A histidine in a loop, met by both antibody chains, marked the binding site on the target, a bacterial BolA/IbaG family iron-sulfur metabolism protein. The site also took in neighboring strands and a helical face. Every structure and outcome described here was computed, and no affinity was measured.

Target sequence: MIEDLQERIESAIPEAVVEVSGEGNRFEIRVVAQAFEGLSRVKRQQAVYAAIGDLISSGAVHAVTIRALTPAEAG

Starting antibody Fv: VH: QVQLVQSGAEVKKPGASVKVSCKASGYTFKFYQIHWVRQAPGQGLEWMGYIYPFDGATKYNEKFKGKATMTSDTSASTAYMELSSLRSDDTAVYYCARNDLETLAFDYWGQGTTVTVSS VL: DIVMTQSPSTLSASVGDRVTITCKASQSISKYLAWYQQKPGKAPKLLISDASNLQSGVPSRFSGSGSGTEFTLTISSLQPDDFATYFCQQTYTNSYTFGQGTKLEIK

Predicted starting complex, target first:
């Protein structure tokens, strides 16, 4: 699951650096991408959800905490 | 601004059905589940189920399987709940609510739709 | 299913009092609990998510704590506007169970 989530997000968001952790059906996702520049926190989160929505529908993912940052914000 | 606006109050006879609507605005409809919550007169909140407009997936509280049918129309940003074979104990206020994407708590609620079932 | 039990069912208190409402889960739900306030004739309003995260616009006299099976909502100095019914809800599973509610009466 962790590798699947990482691969899906990396495929959907150009040049993203993705870190996924979690157990069961709850995950924490940290995504660093220049593509987030100028986007609100909500718009950044939606970009991630678009990549994994079917996993949420199936129940494989129940909850996800997303940290979506630009490289400048990540320091 | 996020807003959920429900259809108006309904008075029905036993055996009829009713379809309540919940029109969403101010956010991207397909990414948020729409939950339905029942509150009988003088009673607490009872979770009925949800629809996920992303692909139309639903989950029902077992108590309401066969009673409630939840659907959505993404092009209209509207969720629906139909109650069938109405009985007097279906008299309640029915709320729609959306969940927050991270906490899953119900951060925005519709104003409620009163359904009254009387002979 | 996870059963959420609130105590007390009804609480009478005076303006200025510190008030605590308890919610107990039938199994561990980690921190995944929300609190709602509902006034007569109105939809519920989210106060707190993830046990302790205060929603934007909610007065700072409201606070939440707990993890696992026991959770509390505290109002540090009760105001007349706080007369309402309060509900907890588990968000740990996809069944989203509510507690039965606590009616707070101002005397």
């Amino acid at each position: 699951m962790i590798e699947d989530l990482q691969e899906r997000i990396e495929s959907a968001i150009p040049e993203a650096v993705v870190e996924v952790s979690g157990e069961g059906n709850r995950f924490e996702i940290r995504v660093v991408a220049q593509a987030f520049e100028g986007l609100s926190r909500v718009k950044r989160q939606q970009a991630v959800y678009a990549a994994i929505g079917d996993l949420i529908s199936s129940g494989a993912v129940h909850a996800v905490t997303i940290r979506a940052l630009t490289p400048a914000e990540a320091g | 601004q996020v807003q959920l606006v429900q259809s108006g109050a309904e008075v029905k006879k036993p055996g009829a059905s009713v379809k309540v609507s919940c029109k969403a605005s101010g956010y991207t409809f397909k990414f948020y589940q729409i939950h339905w919550v029942r509150q009988a007169p003088g009673q607490g909140l009872e979770w009925m189920g949800y629809i996920y407009p992303f692909d139309g997936a639903t989950k029902y509280n077992e108590k309401f399987k066969g009673k409630a049918t939840m659907t959505s129309d993404t092009s209209a940003s509207t969720a629906y709940m139909e109650l069938s074979s109405l009985r007097s104990d279906d008299t309640a206020v029915y709320y729609c609510a959306r969940n927050d994407l991270e906490t899953l708590a119900f951060d925005y609620w519709g104003q409620g739709t009163t359904v009254t079932v009387s002979s | 299913d996870i059963v959420m039990t609130q105590s007390p069912s009804t609480l009478s208190a005076s303006v200025g009092d510190r008030v605590t409402i308890t919610c107990k889960a039938s199994q561990s739900i980690s921190k995944y609990l929300a609190w709602y306030q509902q006034k007569p004739g109105k939809a519920p309003k989210l106060l707190i998510s993830d046990a302790s995260n205060l929603q934007s616009g909610v007065p700072s006299r409201f606070s939440g704590s707990g993890s696992g099976t026991e959770f509390t909502l505290t109002i540090s100095s009760l105001q007349p506007d706080d007369f309402a019914t309060y509900f907890c809800q588990q968000t740990y599973t996809n069944s989203y169970t509510f507690g039965q509610g606590t009616k707070l009466e101002i005397k």

The prefixes H: and L: denote the binder's heavy and light chains, and unprefixed residues belong to the target. Numbering is sequential along each chain. Each step applied a mutation to the reference, the best design up to that point.

Step 1 made H:Y52P in CDR-H2, where the tyrosine lay against Ile56 and Ser57. Predicted affinity decreased sharply, and the starting design remained the reference. No reliable binding pose emerged. Proline removed the whole phenolic side chain and may also have distorted the loop.

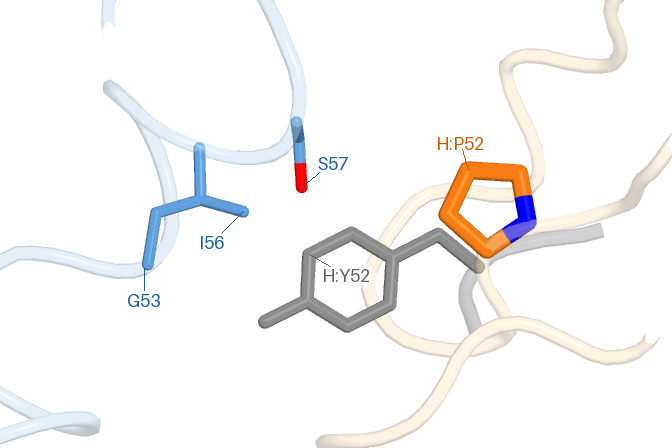
H:Y52P near target Gly53, Ile56 and Ser57, with the old side chain gray, the new one orange and target residues blue. Each close-up shows one of several predicted models, with close polar atoms joined by dashes; the description keeps to bonds found in a majority of the models.

Step 2 introduced H:Q33K in CDR-H1, whose glutamine only grazed Ile56. The calculation strongly favored the mutation, and it entered the reference. The lysine likewise made only marginal contact, but H:Tyr32 now rested on Tyr49, and H:Leu101 formed a backbone-to-backbone hydrogen bond with Val64. The benefit seemed indirect, perhaps from better seating of the heavy-chain loops.

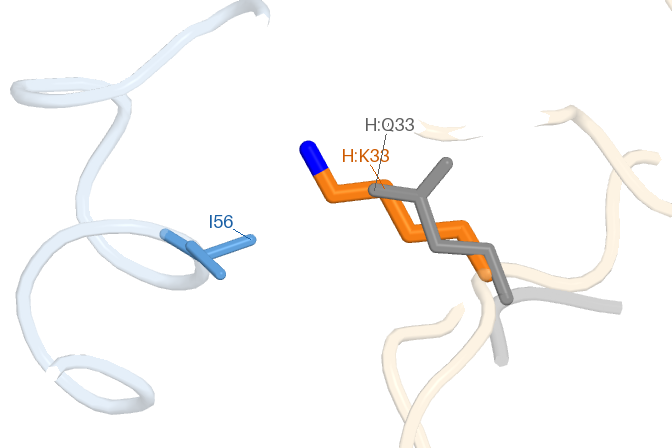
H:Q33K beside target Ile56.

Step 3, H:Y32R, replaced the CDR-H1 tyrosine that had just met Tyr49. The mutation was expected to reduce affinity and was dropped. Arginine found no stable partner, and losing the aromatic contact apparently outweighed new contacts from H:Thr28 to Gln46 and H:Lys33 to Ile56.

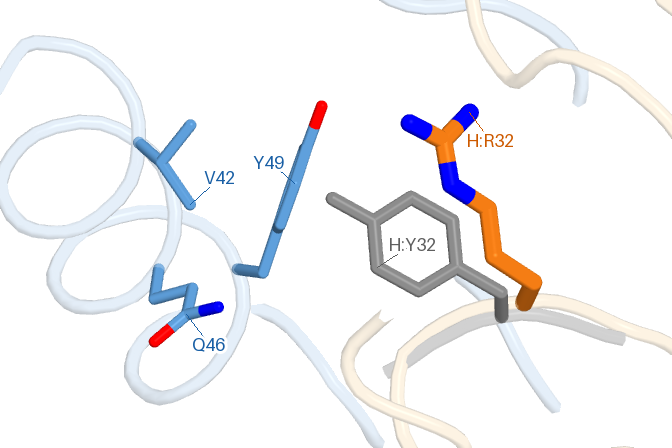
H:Y32R with target Val42, Gln46 and Tyr49.

Step 4 tested L:Y92T in CDR-L3, where the backbone hydrogen-bonded to Arg26 and His62. Predicted affinity was essentially unchanged, so the reference stood. Threonine kept the bond to His62 but lost the one to Arg26. A position working through its backbone plausibly had little need for the ring.

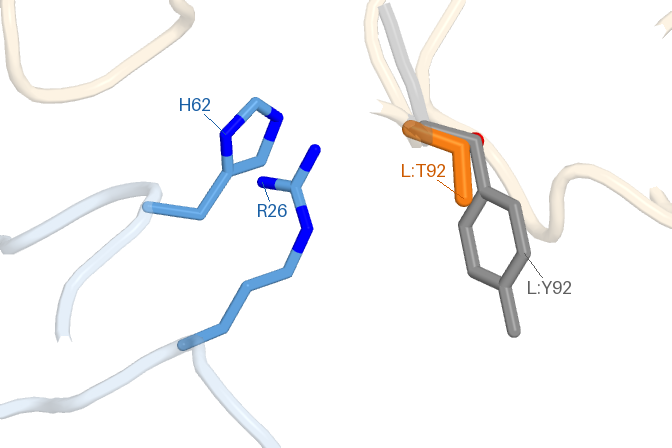
L:Y92T with target Arg26 and His62.

In step 5, L:Y96F took the hydroxyl off a CDR-L3 tyrosine lying against His62. The calculation disfavored it, and the tyrosine stayed. Phenylalanine still touched His62, while H:Tyr32 lost its contact with Tyr49. The local contacts did not explain the result, though the hydroxyl may have helped position the loops.

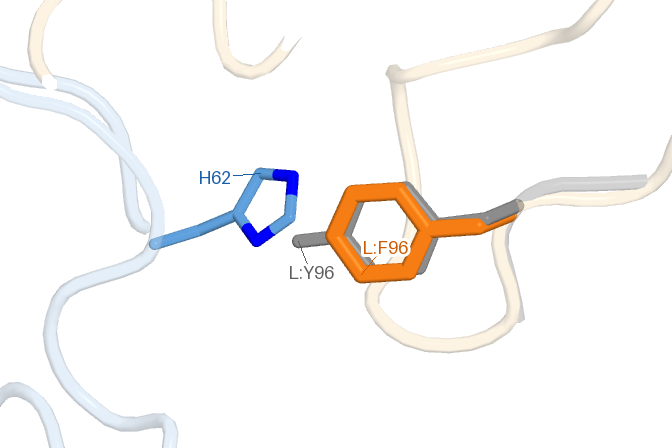
L:Y96F next to target His62.

Step 6 was H:L101V in CDR-H3. The leucine nestled against Tyr49 and Ile56, and its backbone bonded to that of Val64. Predicted affinity decreased, and the mutation was discarded. Valine preserved the Tyr49 contact and the bond but missed Ile56, suggesting that leucine's length was needed to span this hydrophobic patch.

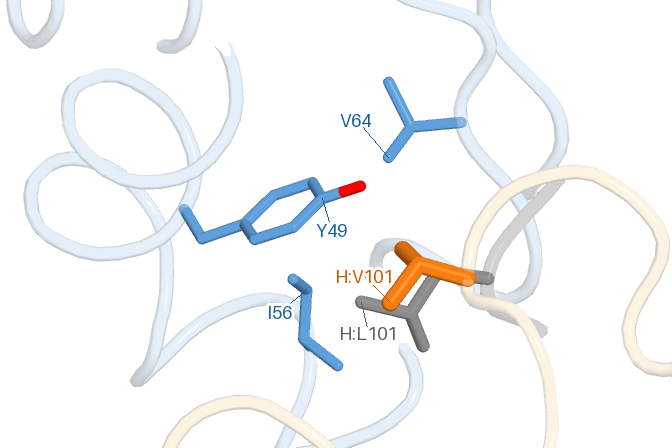
H:L101V among target Tyr49, Ile56 and Val64.

Step 7 applied L:T93S to a CDR-L3 threonine that just brushed His62. The calculation was indifferent, and the reference was kept. Serine made the same faint contact, so the missing methyl group had probably contributed little.

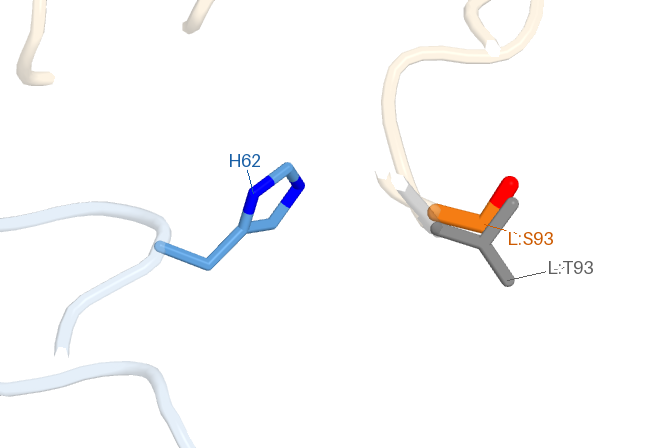
L:T93S near target His62.

Step 8, H:F31E, changed a CDR-H1 phenylalanine seated on the helical residues Gln46, Tyr49 and Ala50. It was expected to reduce affinity greatly and was rejected. The complex could not be modelled with confidence. A carboxylate, costly to strip of water, was probably a poor substitute for a nonpolar ring here.

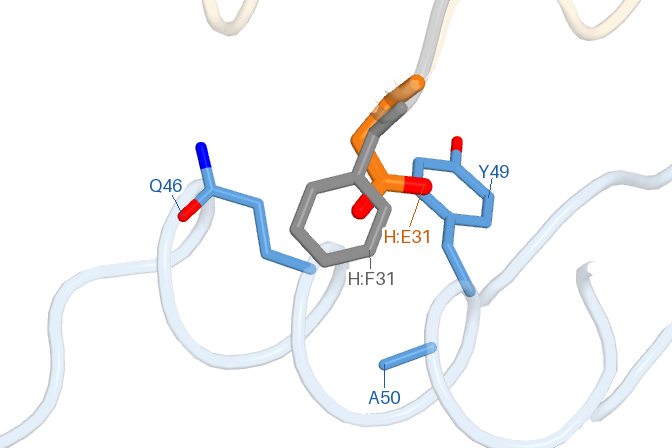
H:F31E facing target Gln46, Tyr49 and Ala50.

Step 9 made H:Y52F at the CDR-H2 tyrosine covering Ile56 and Ser57. A large decrease in predicted affinity left the reference in place. The ring kept both contacts, and H:Glu102 gained a salt bridge to Arg41 and a hydrogen bond to Gln45. However, H:Tyr32 left Tyr49, and H:Leu101 lost its Val64 bond. The hydroxyl may therefore have supported the overall binding geometry without itself bonding to the target.

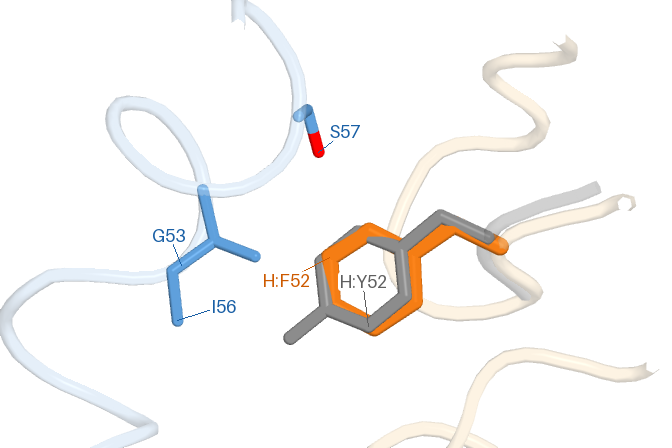
H:Y52F alongside target Gly53, Ile56 and Ser57.

Step 10 introduced H:E102I in CDR-H3. In the reference this glutamate leaned on Thr65; in the starting design it had also reached Arg41 and Gln45. The mutation was strongly disfavored by the calculation and set aside. It gave no dependable pose, and a branched hydrophobic residue presumably suited these polar, positively charged surroundings poorly.

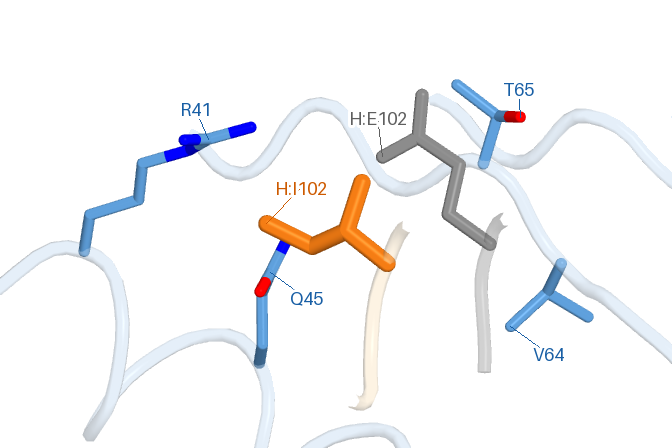
H:E102I with target Arg41, Gln45, Val64 and Thr65.

In step 11, H:L104V shortened a CDR-H3 leucine that contacted His62 and Ala63. Predicted affinity increased, and the mutation joined H:Q33K in the reference. Valine held both contacts, L:Asn94 gained a hydrogen bond to His62 as L:Tyr92 lost its own, and H:Tyr52 reached Gly53. The smaller side chain may have let the neighboring loops settle more comfortably.

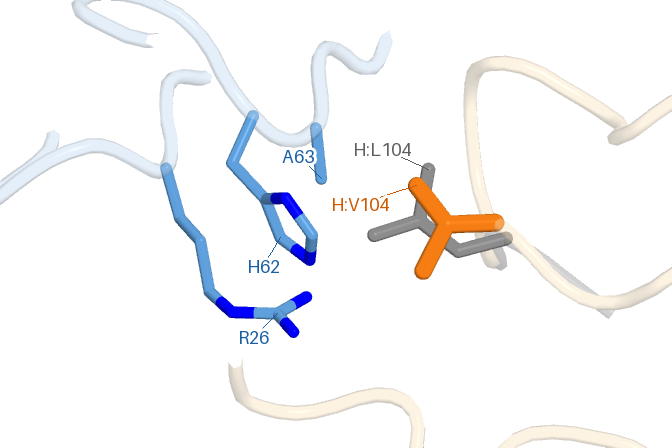
H:L104V near target Arg26, His62 and Ala63.

Step 12 tested L:Y32R in CDR-L1, where the tyrosine lay along Arg26. Predicted affinity decreased steeply, and the tyrosine was retained. The new arginine still touched Arg26, bringing two positive charges together, and the backbone bond from L:Tyr92 to Arg26 disappeared. Repulsion was the likely cause.

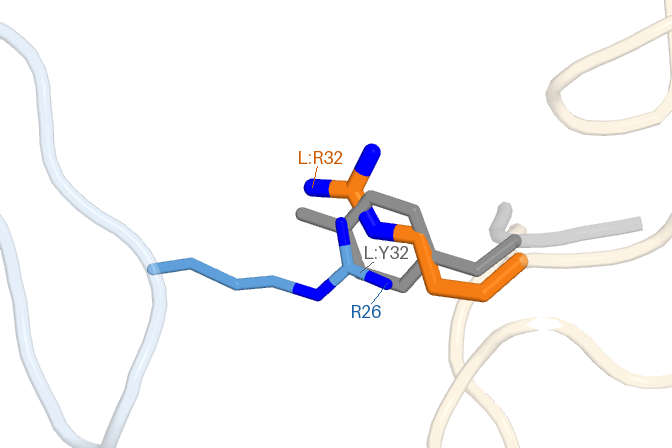
L:Y32R beside target Arg26.

Step 13, H:A57G, removed a CDR-H2 methyl group that pressed on Ser57. This was expected to enhance affinity and was carried forward. Glycine hardly met Ser57, but H:Tyr50 now hydrogen-bonded to that residue's backbone, L:Asn94 bonded to the backbone of Gly59, and H:Thr28 rested on Gln46. Contacts from H:Tyr32 to Tyr49 and L:Tyr92 to Arg26 were lost. Extra room or flexibility probably allowed a closer approach to the target's backbone.

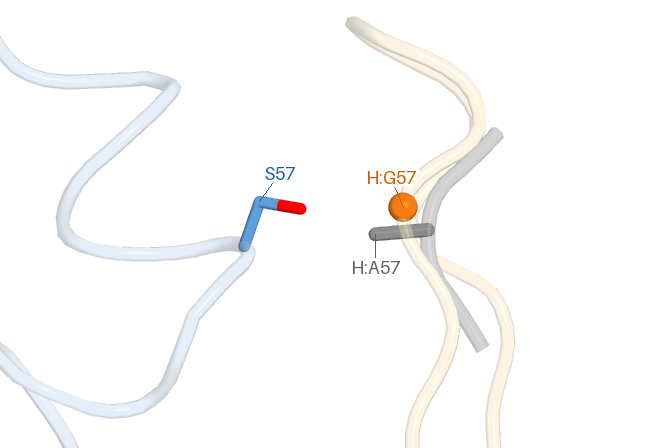
H:A57G next to target Ser57.

Step 14 made H:F54L in CDR-H2, whose ring covered Ala50 and Gly53. Predicted affinity stayed about level, and the reference did not change. Leucine only skimmed Tyr49, Ala50 and Gly53, while H:Tyr32 returned to Tyr49, possibly compensating for the looser fit.

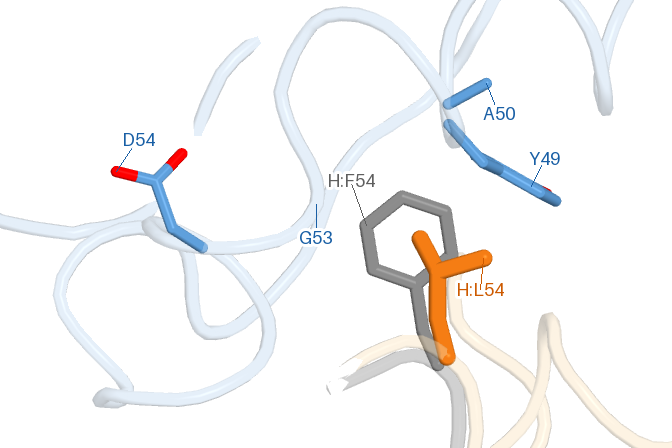
H:F54L with target Tyr49, Ala50, Gly53 and Asp54.

Step 15 applied H:Y32N to a CDR-H1 tyrosine that had no persistent target contact in the current reference. The calculation showed no clear preference, and the mutation was not kept. Asparagine also lacked a partner, although H:Tyr50 gained packing against Ser57. Unlike in step 3, there was no Tyr49 contact to lose, which may explain the tolerance.

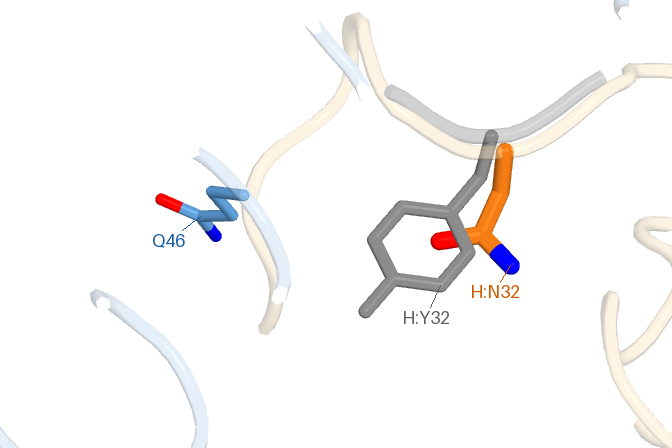
H:Y32N near target Gln46.

Step 16, H:F31L, put an aliphatic side chain in place of the CDR-H1 ring on Gln46, Tyr49 and Ala50. The calculation strongly disfavored it, and the reference held. Leucine touched Gln46 and Ala50 but not Tyr49. H:Thr28, H:Lys33 and H:Phe54 also lost contacts, while H:Tyr32 and H:Glu102 gained hydrogen bonds. Together with step 8, this suggested that the position needed a broad ring as well as nonpolar character.

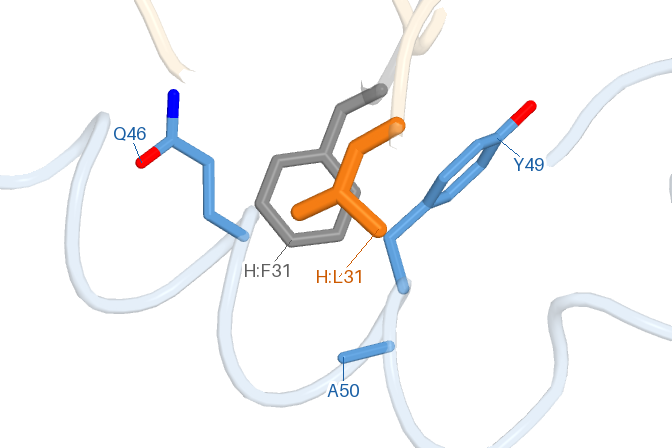
H:F31L facing target Gln46, Tyr49 and Ala50.

The best design overall was H:Q33K + H:A57G + H:L104V, with a confidently modelled interface and a large increase in predicted affinity over the start.

Final sequence: VH: QVQLVQSGAEVKKPGASVKVSCKASGYTFKFYKIHWVRQAPGQGLEWMGYIYPFDGGTKYNEKFKGKATMTSDTSASTAYMELSSLRSDDTAVYYCARNDLETVAFDYWGQGTTVTVSS VL: DIVMTQSPSTLSASVGDRVTITCKASQSISKYLAWYQQKPGKAPKLLISDASNLQSGVPSRFSGSGSGTEFTLTISSLQPDDFATYFCQQTYTNSYTFGQGTKLEIK

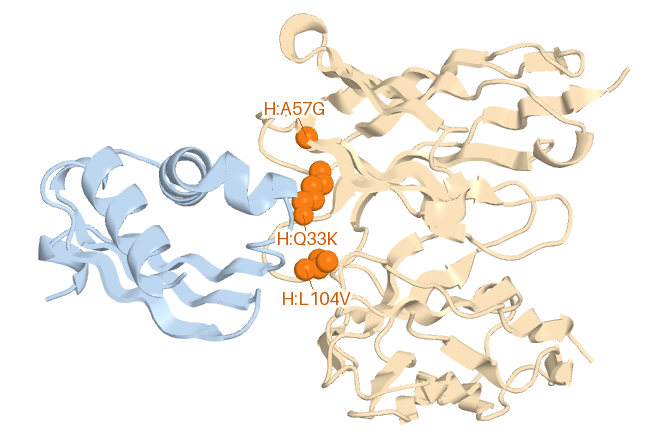
The final complex, with the target pale blue, the binder pale orange and the side chains that differ from the start as orange spheres.

On this target's helical face, the predictions favored phenylalanine at H:31 against Tyr49, tyrosine with its hydroxyl at H:52, and a leucine at H:101 long enough to span Tyr49 and Ile56. They also favored lysine at H:33, which in the final model bonded to the backbone of Ile56. Along the strands and loop, they preferred glutamate at H:102 by Thr65, tyrosine at L:32 on Arg26 and tyrosine at L:96 on His62. Smaller residues were favored at two contact positions, glycine at H:57 and valine at H:104, while H:54, L:92 and L:93 tolerated the substitutions tried. The calculations argued against proline at H:52, an acidic or aliphatic replacement at H:31, a hydrophobic one at H:102, arginine at H:32, and positive charge facing Arg26.